The target is a cyanobacterial (Cyanophyceae) RNA polymerase sigma factor of the sigma-70 family.

Target sequence: MLSIPTFPEAECEILQSLAGYSDRELVSLHQQHPEQGKFFTALFCRYGAIVHSVVQHAVESQLQADYLFAIAWRQIFGELRQVKLAAAPEATNWQNWLMDITGNTIERIEVPAPAQIRYALNAAPPPLWCYLELALDRVPPLSRLVVVMTQSLKWNEQRISAYLQGEGQTIPAAEIPAYLTEGYQQLEAAVPDDIREIYLAK

Starting minibinder: MSKEEKFKKGYELLKLFAETQGFTEEEIKFLLDMFEKLWKYGKEFTEEDVREKFKENGFSEDDFQILMKIYKFFL

Predicted structure:
Amino acid sequence: MLSIPTFPEAECEILQSLAGYSDRELVSLHQQHPEQGKFFTALFCRYGAIVHSVVQHAVESQLQADYLFAIAWRQIFGELRQVKLAAAPEATNWQNWLMDITGNTIERIEVPAPAQIRYALNAAPPPLWCYLELALDRVPPLSRLVVVMTQSLKWNEQRISAYLQGEGQTIPAAEIPAYLTEGYQQLEAAVPDDIREIYLAK
Amino acid sequence: MSKEEKFKKGYELLKLFAETQGFTEEEIKFLLDMFEKLWKYGKEFTEEDVREKFKENGFSEDDFQILMKIYKFFL
Repeated sequence: MLSIPTFPEAECEILQSLAGYSDRELVSLHQQHPEQGKFFTALFCRYGAIVHSVVQHAVESQLQADYLFAIAWRQIFGELRQVKLAAAPEATNWQNWLMDITGNTIERIEVPAPAQIRYALNAAPPPLWCYLELALDRVPPLSRLVVVMTQSLKWNEQRISAYLQGEGQTIPAAEIPAYLTEGYQQLEAAVPDDIREIYLAK
Repeated sequence: MSKEEKFKKGYELLKLFAETQGFTEEEIKFLLDMFEKLWKYGKEFTEEDVREKFKENGFSEDDFQILMKIYKFFL
């Protein structure tokens, strides 16, 4: 039997302060304040169990369910900035919109075999993943690539330098640490302060 | 997935949705009873019949749409 995850971030003071907000208010505030991640994260905590329950229907393993769950929330995040929930009296509300996006994700996404899945829900909760992806897009391309190769592939400076040379970028191994340092600095600066407090505080 | 398993998953999802929205136990019972009737006898109802039953019992059009989406998703 597949399990529904818990969302321990729901207990932090930032998200507790949002408990009285309606879904519509949270969506509107998210759209108005793109440098704040807490409104999206509040919606995630509120509806996470529902979305996970839906994606479990489409797959047979916990790894596949957690993966598809994360992909669904990345899709929701990407489309949430443009949704017009308040445009008409009979407009699709947030809950119906959420169900439609989740269903479409299930139909569209080909889920890898469990052995190919490296995603871990507790290591990269979907709101953190979403804002890290945005932050990485703002990092200069070479620094971004160096960060990814270091963190995801565990490559040392020599291997990164050799790979980049094969891609047409002549960067000595001795210079790789500077690109890495710049990448981390820009990544940290681009992640919203509230997201860092929710997920990255000690 | 068997028809019985699909029913159980849809039923539990609807229950979870209703709890998330803060419905009372009586409202949750109504929704779950409607889902079970739709599952067993859905060919005997029009979609409009169900919508009217929701309206009569104080549920919104959005509540009706959610129930129908869950029903159709697991059917």

All structures and binding effects here are computed, not measured.

## Step 1: L16S

What happens when serine replaces L16, which rests against target A49 and I50 from binder helix 1? Predicted affinity decreases sharply, and the starting design remains the current lead. The variant has no reliable binding pose, probably because a small polar side chain cannot cover this nonpolar patch.

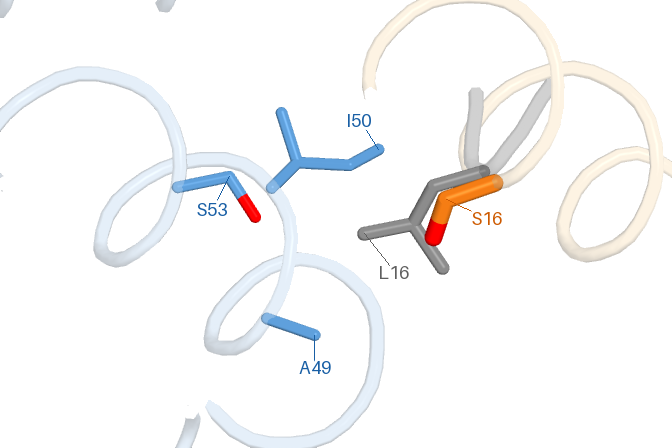
L16S overlaid on the earlier pose, with the old side chain gray, the new one orange and target A49, I50 and S53 blue. Only one of the repeated predictions is pictured each time, with dashes for its possible hydrogen bonds; some don't hold up in repeat predictions, and the text doesn't count them.

## Step 2: K9L

Binder K9, in helix 1, only grazes target Q56 and H57, so how does leucine fare there? The substitution is computed to be strongly unfavorable and is dropped. The binder can no longer be placed with confidence, which the lysine's marginal contacts do not explain.

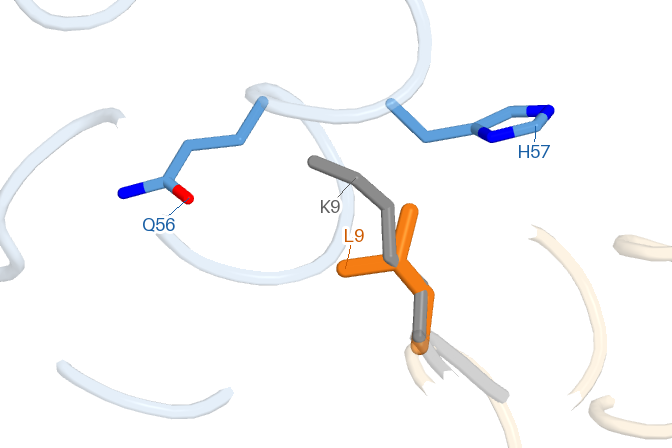
K9L beside target Q56 and H57.

## Step 3: L13V

What does valine do in place of L13, which lies against target I50 and V54 from binder helix 1? Predicted affinity is essentially unchanged, and the current lead stays. Valine meets target S53 and V54, while binder K6 gains contact with target H57 and binder L16 loses target I50. These shifts may offset one another.

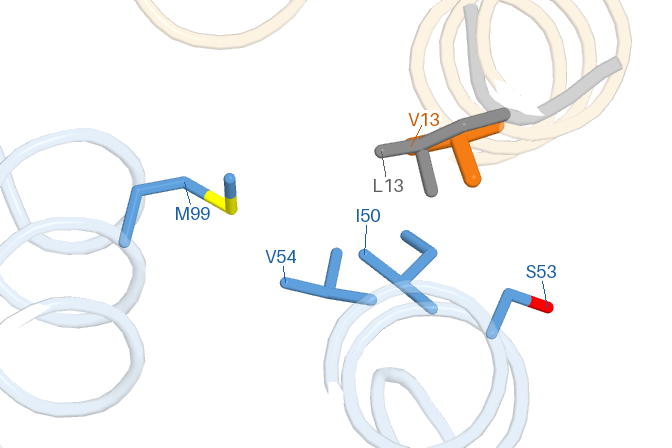
L13V with target I50, S53, V54 and M99.

## Step 4: L13V+K69L

Binder K69, in helix 4, hydrogen-bonds to target N96 and forms a salt bridge with target D100. What if K69L accompanies L13V, the substitution beside target I50 and V54? The pair is predicted to destabilize the complex and is not kept. No dependable pose emerges. Since L13V alone is neutral, losing the lysine's polar contacts is the likelier cause.

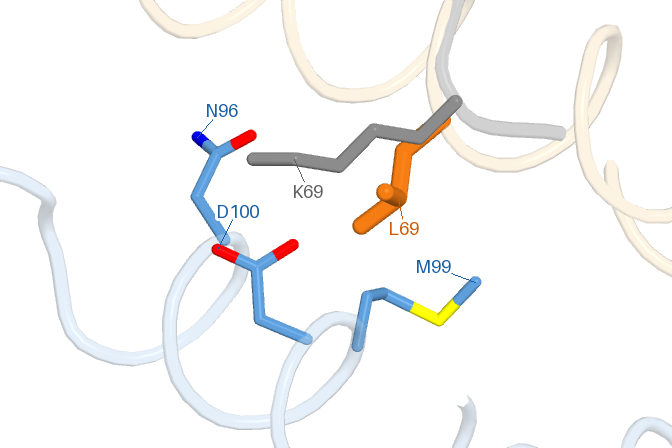
K69L overlaid on the earlier pose, near target N96, M99 and D100.

## Step 5: L13M

How does methionine compare with binder L13 against target I50 and V54? Predicted affinity decreases steeply, so leucine stays. The binding geometry becomes uncertain. With valine tolerated, the site may prefer a compact, branched side chain to a long, flexible one.

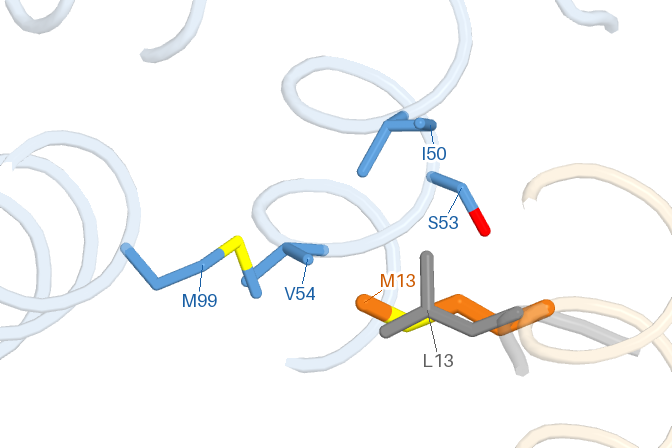
L13M facing target I50, S53, V54 and M99.

## Step 6: D62K

Binder D62, in helix 4, touches and hydrogen-bonds to target N93 and has a backbone hydrogen bond with target N96. What does reversing its charge do? It is predicted to destabilize the complex greatly and is discarded. The variant lacks a convincing pose, perhaps because the lysine side chain cannot accept hydrogen bonds as aspartate does.

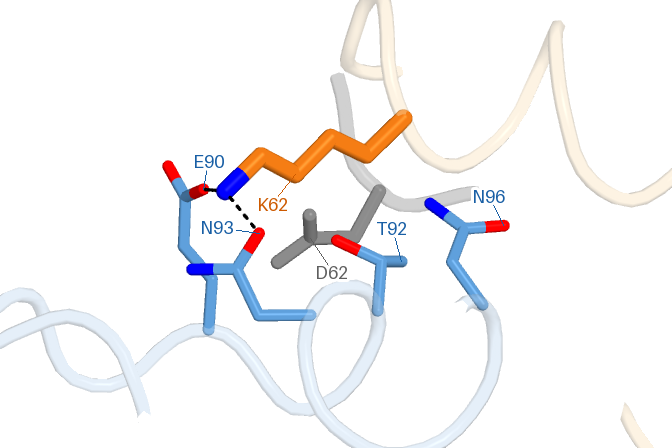
D62K among target E90, T92, N93 and N96.

## Step 7: I66F

What is the effect of an aromatic ring at I66, where binder helix 4 meets target Q95 and N96? It is computed to be highly unfavorable, leaving the current lead in place. New contacts cannot be assigned reliably, but the ring may be too bulky for this spot.

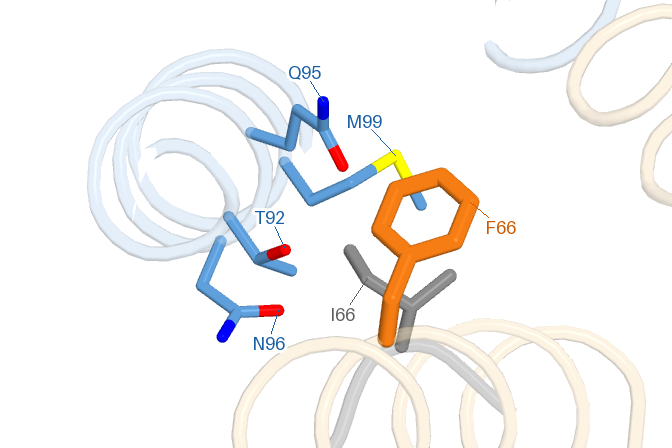
I66F near target T92, Q95, N96 and M99.

## Step 8: F73L

Binder F73, in helix 4, contacts target V54, H57 and I106, so what follows if it becomes leucine? Predicted affinity holds about level, and the substitution is not adopted. Leucine loses target I106 but keeps V54 and H57, adding a backbone hydrogen bond with the latter. An aromatic ring appears optional here.

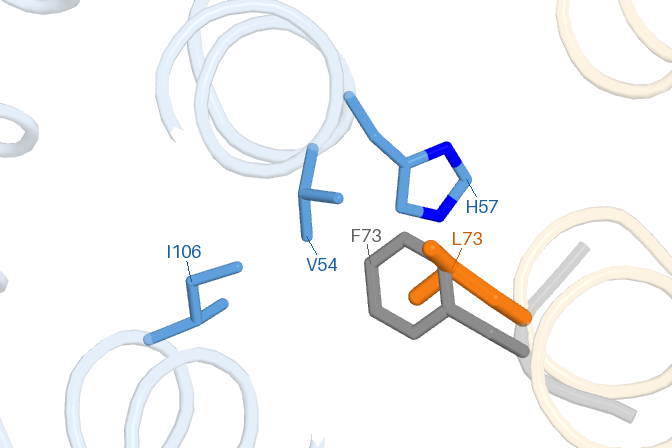
F73L against target V54, H57 and I106.

## Step 9: L16F+F17I

In binder helix 1, L16 touches target A49 and I50, and F17 touches target I50 and Q95. What if the first gains a ring and the second loses one? The pair is predicted to destabilize the complex severely and is set aside. No trustworthy pose results. Disturbed packing around target I50 is plausible, though neither substitution is tested alone.

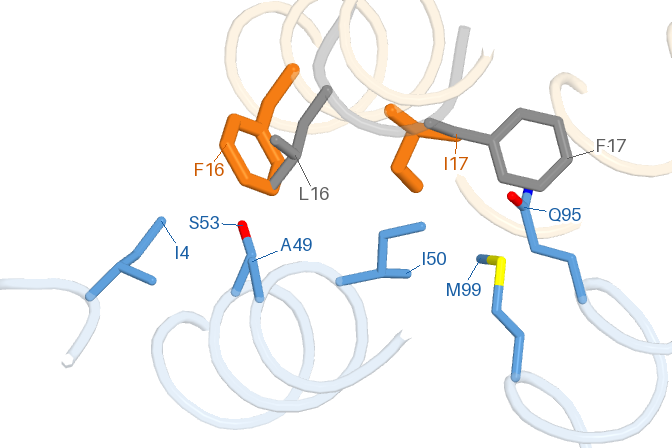
L16F+F17I with target residues including A49, I50 and Q95.

## Step 10: F74L

How does leucine serve at F74, where binder helix 4 leans on target H57? Predicted affinity decreases, and phenylalanine is retained. The variant's placement is uncertain, but a flat ring may suit the histidine better than leucine does.

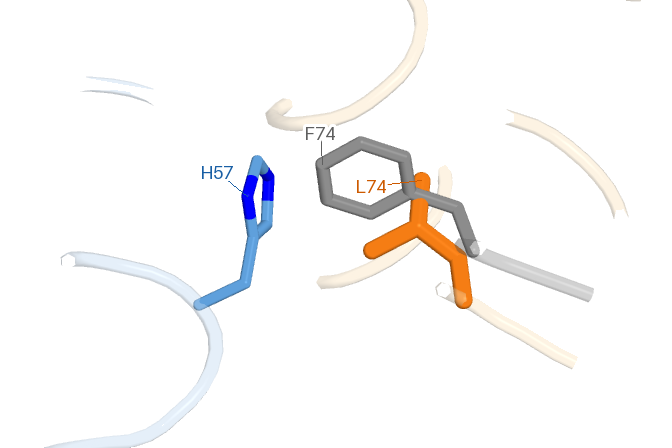
F74L next to target H57.

## Step 11: M1K+I66L

Binder M1, in the N-terminal loop, touches target H57, while binder I66 touches target Q95 and N96. What comes of lysine and leucine at these positions? The pair is predicted to stabilize the complex and becomes the current lead.

Binder K1 hydrogen-bonds to the backbone of target H57, and binder L66 keeps isoleucine's partners while adding a backbone hydrogen bond with target N96. Binder F17 gains a backbone hydrogen bond with target Q95 and binder Q21 reaches target A91, although binder D62 nears the like-charged target E90. Leucine may fit more comfortably than isoleucine or phenylalanine, but the two substitutions' effects cannot be separated.

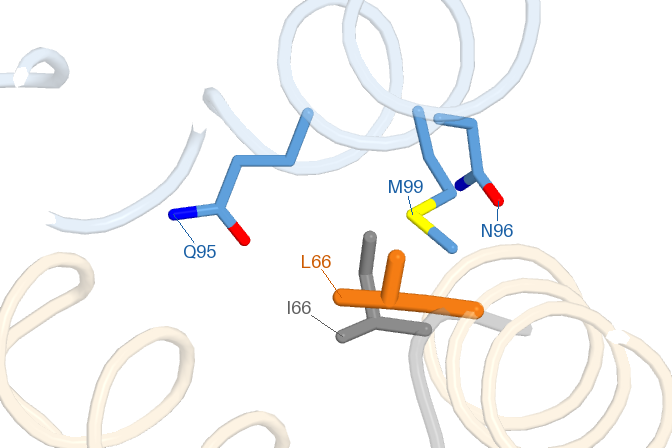
I66L beside target Q95, N96 and M99.

## Step 12: L16V

What happens when binder L16, over target A49 and I50, is shortened to valine? The change is computed to be very unfavorable and is dropped. As with serine, no reliable pose is found, suggesting that this patch needs leucine's reach as well as its nonpolar character.

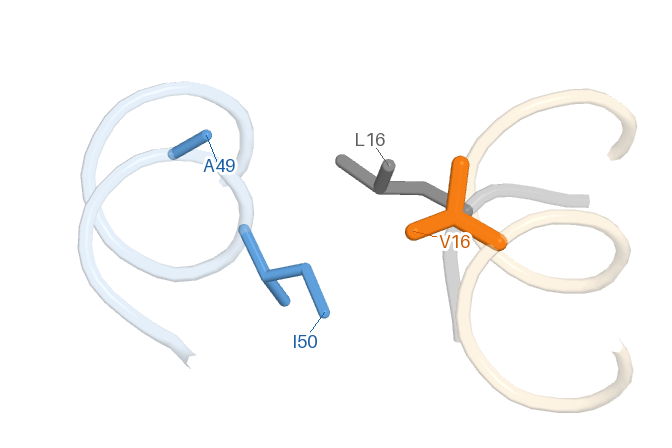
L16V facing target A49 and I50.

## Step 13: T20L

Binder T20, in helix 1, sits against target Y47 and I50, so what does leucine do there? Predicted affinity increases, and T20L joins M1K+I66L in the current lead. Leucine contacts target R46 and Y47. Binder F17 gains target Y47 but loses M99, and binder L16 loses target A49. The larger nonpolar side chain probably covers the tyrosine ring and arginine's carbon chain better.

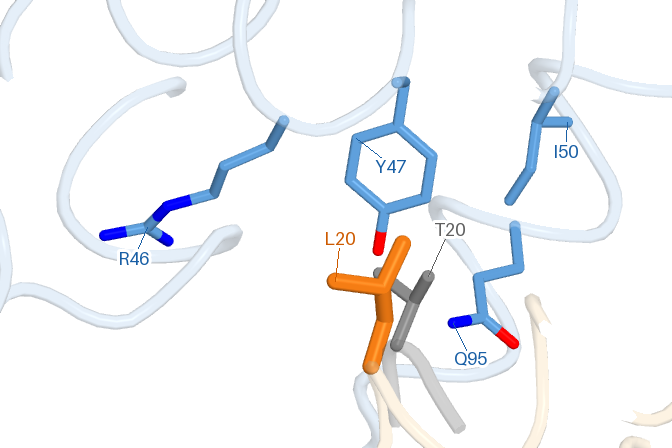
T20L with target R46, Y47, I50 and Q95.

## Step 14: Q21I+D63Y

Binder Q21, in helix 1, now touches target A91 and T92, and binder D63, in helix 4, hydrogen-bonds to that threonine. What if both become more hydrophobic? Predicted affinity decreases greatly, and neither substitution is kept.

Isoleucine shifts to target Q95, and tyrosine finds no consistent partner. Binder F17 loses its backbone hydrogen bond with target Q95, and binder L66 its packing against target N96. Either substitution could be unsettling this region.

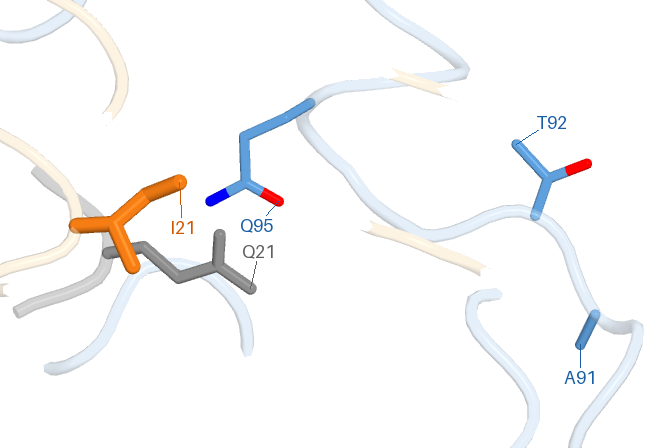
Q21I near target A91, T92 and Q95.

## Step 15: K69L

In the current lead, binder K69 hydrogen-bonds to target N96, lies along target M99 and D100, and forms a salt bridge with the latter. What does K69L do alone? It is predicted to destabilize the complex strongly, so lysine stays. The pose is again uncertain. Leucine can make neither polar interaction, which likely explains both this result and step 4.

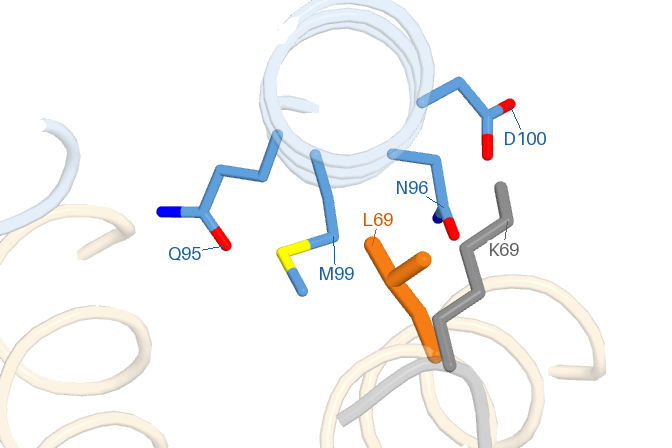
K69L overlaid on the earlier pose, with target Q95, N96, M99 and D100.

## Step 16: F17L+Q65E

Binder F17 contacts target Y47, I50 and Q95, while binder Q65, in helix 4, only brushes target N96. How do leucine and glutamate compare? The pair is computed to be roughly neutral and is not carried forward.

Leucine keeps the same partners and the backbone hydrogen bond with target Q95, and glutamate stays peripheral. Binder I70 gains target M99 and binder F73 trades target H57 for G103, while binder L13 and K69 lose target V54 and M99, respectively. The gains and losses may balance.

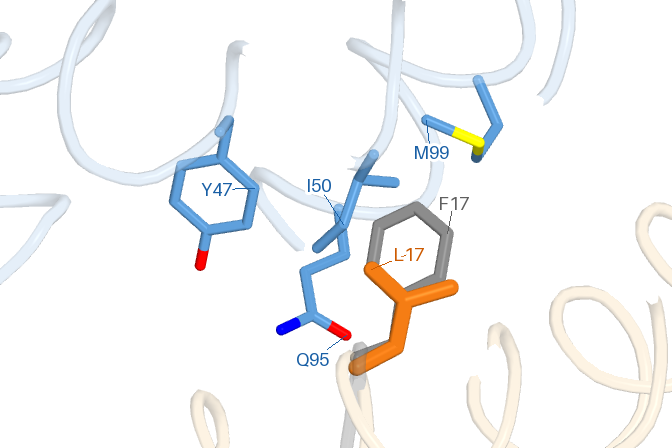
F17L among target Y47, I50, Q95 and M99.

## Step 17: Q21G

What follows from removing the side chain of binder Q21, which rests on target A91 and T92? The substitution is computed to be favorable and enters the current lead. Glycine only skims target A91 and Q95, but binder F23 now meets target T92 and binder D62 settles against target N93. Removing bulk may let these neighbors sit closer, even though binder D63 approaches the like-charged target E90.

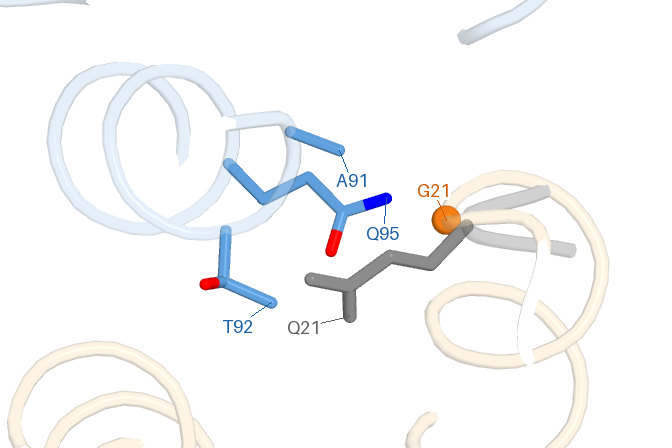
Q21G beside target A91, T92 and Q95.

## What the predictions favor

The best design is M1K+T20L+Q21G+I66L, with a confidently modelled interface and much higher predicted affinity than the start.

Final sequence: KSKEEKFKKGYELLKLFAELGGFTEEEIKFLLDMFEKLWKYGKEFTEEDVREKFKENGFSEDDFQLLMKIYKFFL

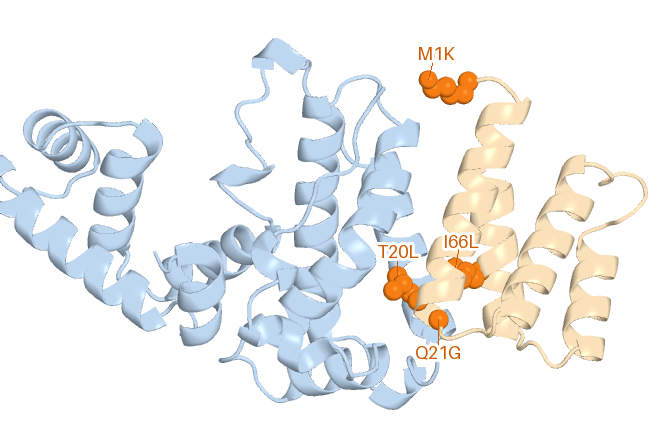
The final complex, with the target pale blue, the binder pale orange and side chains that differ from the start as orange spheres.

On binder helix 1, the predictions favor well-fitted nonpolar side chains over target Y47, I50 and V54: leucine at 16 and 20, and leucine or valine at 13. Position 17 takes phenylalanine or, at least alongside Q65E, leucine. Glycine is favored at 21, where it may help binder F23 reach target T92.

On binder helix 4, they favor mixed chemistry. Aspartates at 62 and 63 hydrogen-bond to target N93 and T92, and lysine at 69 engages target N96 and D100. Leucine at 66, favorable together with M1K, lies against target T92, Q95 and N96. Near target H57, binder position 73 accepts phenylalanine or leucine, while 74 prefers phenylalanine.

The predictions argue against shortening binder L16, placing methionine at 13 or phenylalanine at 66, reversing the charge at 62, or replacing K9 or K69 with leucine. They also disfavor the pairs L16F+F17I and Q21I+D63Y. Added hydrophobicity appears to help only where the shape fits and the key polar contacts survive.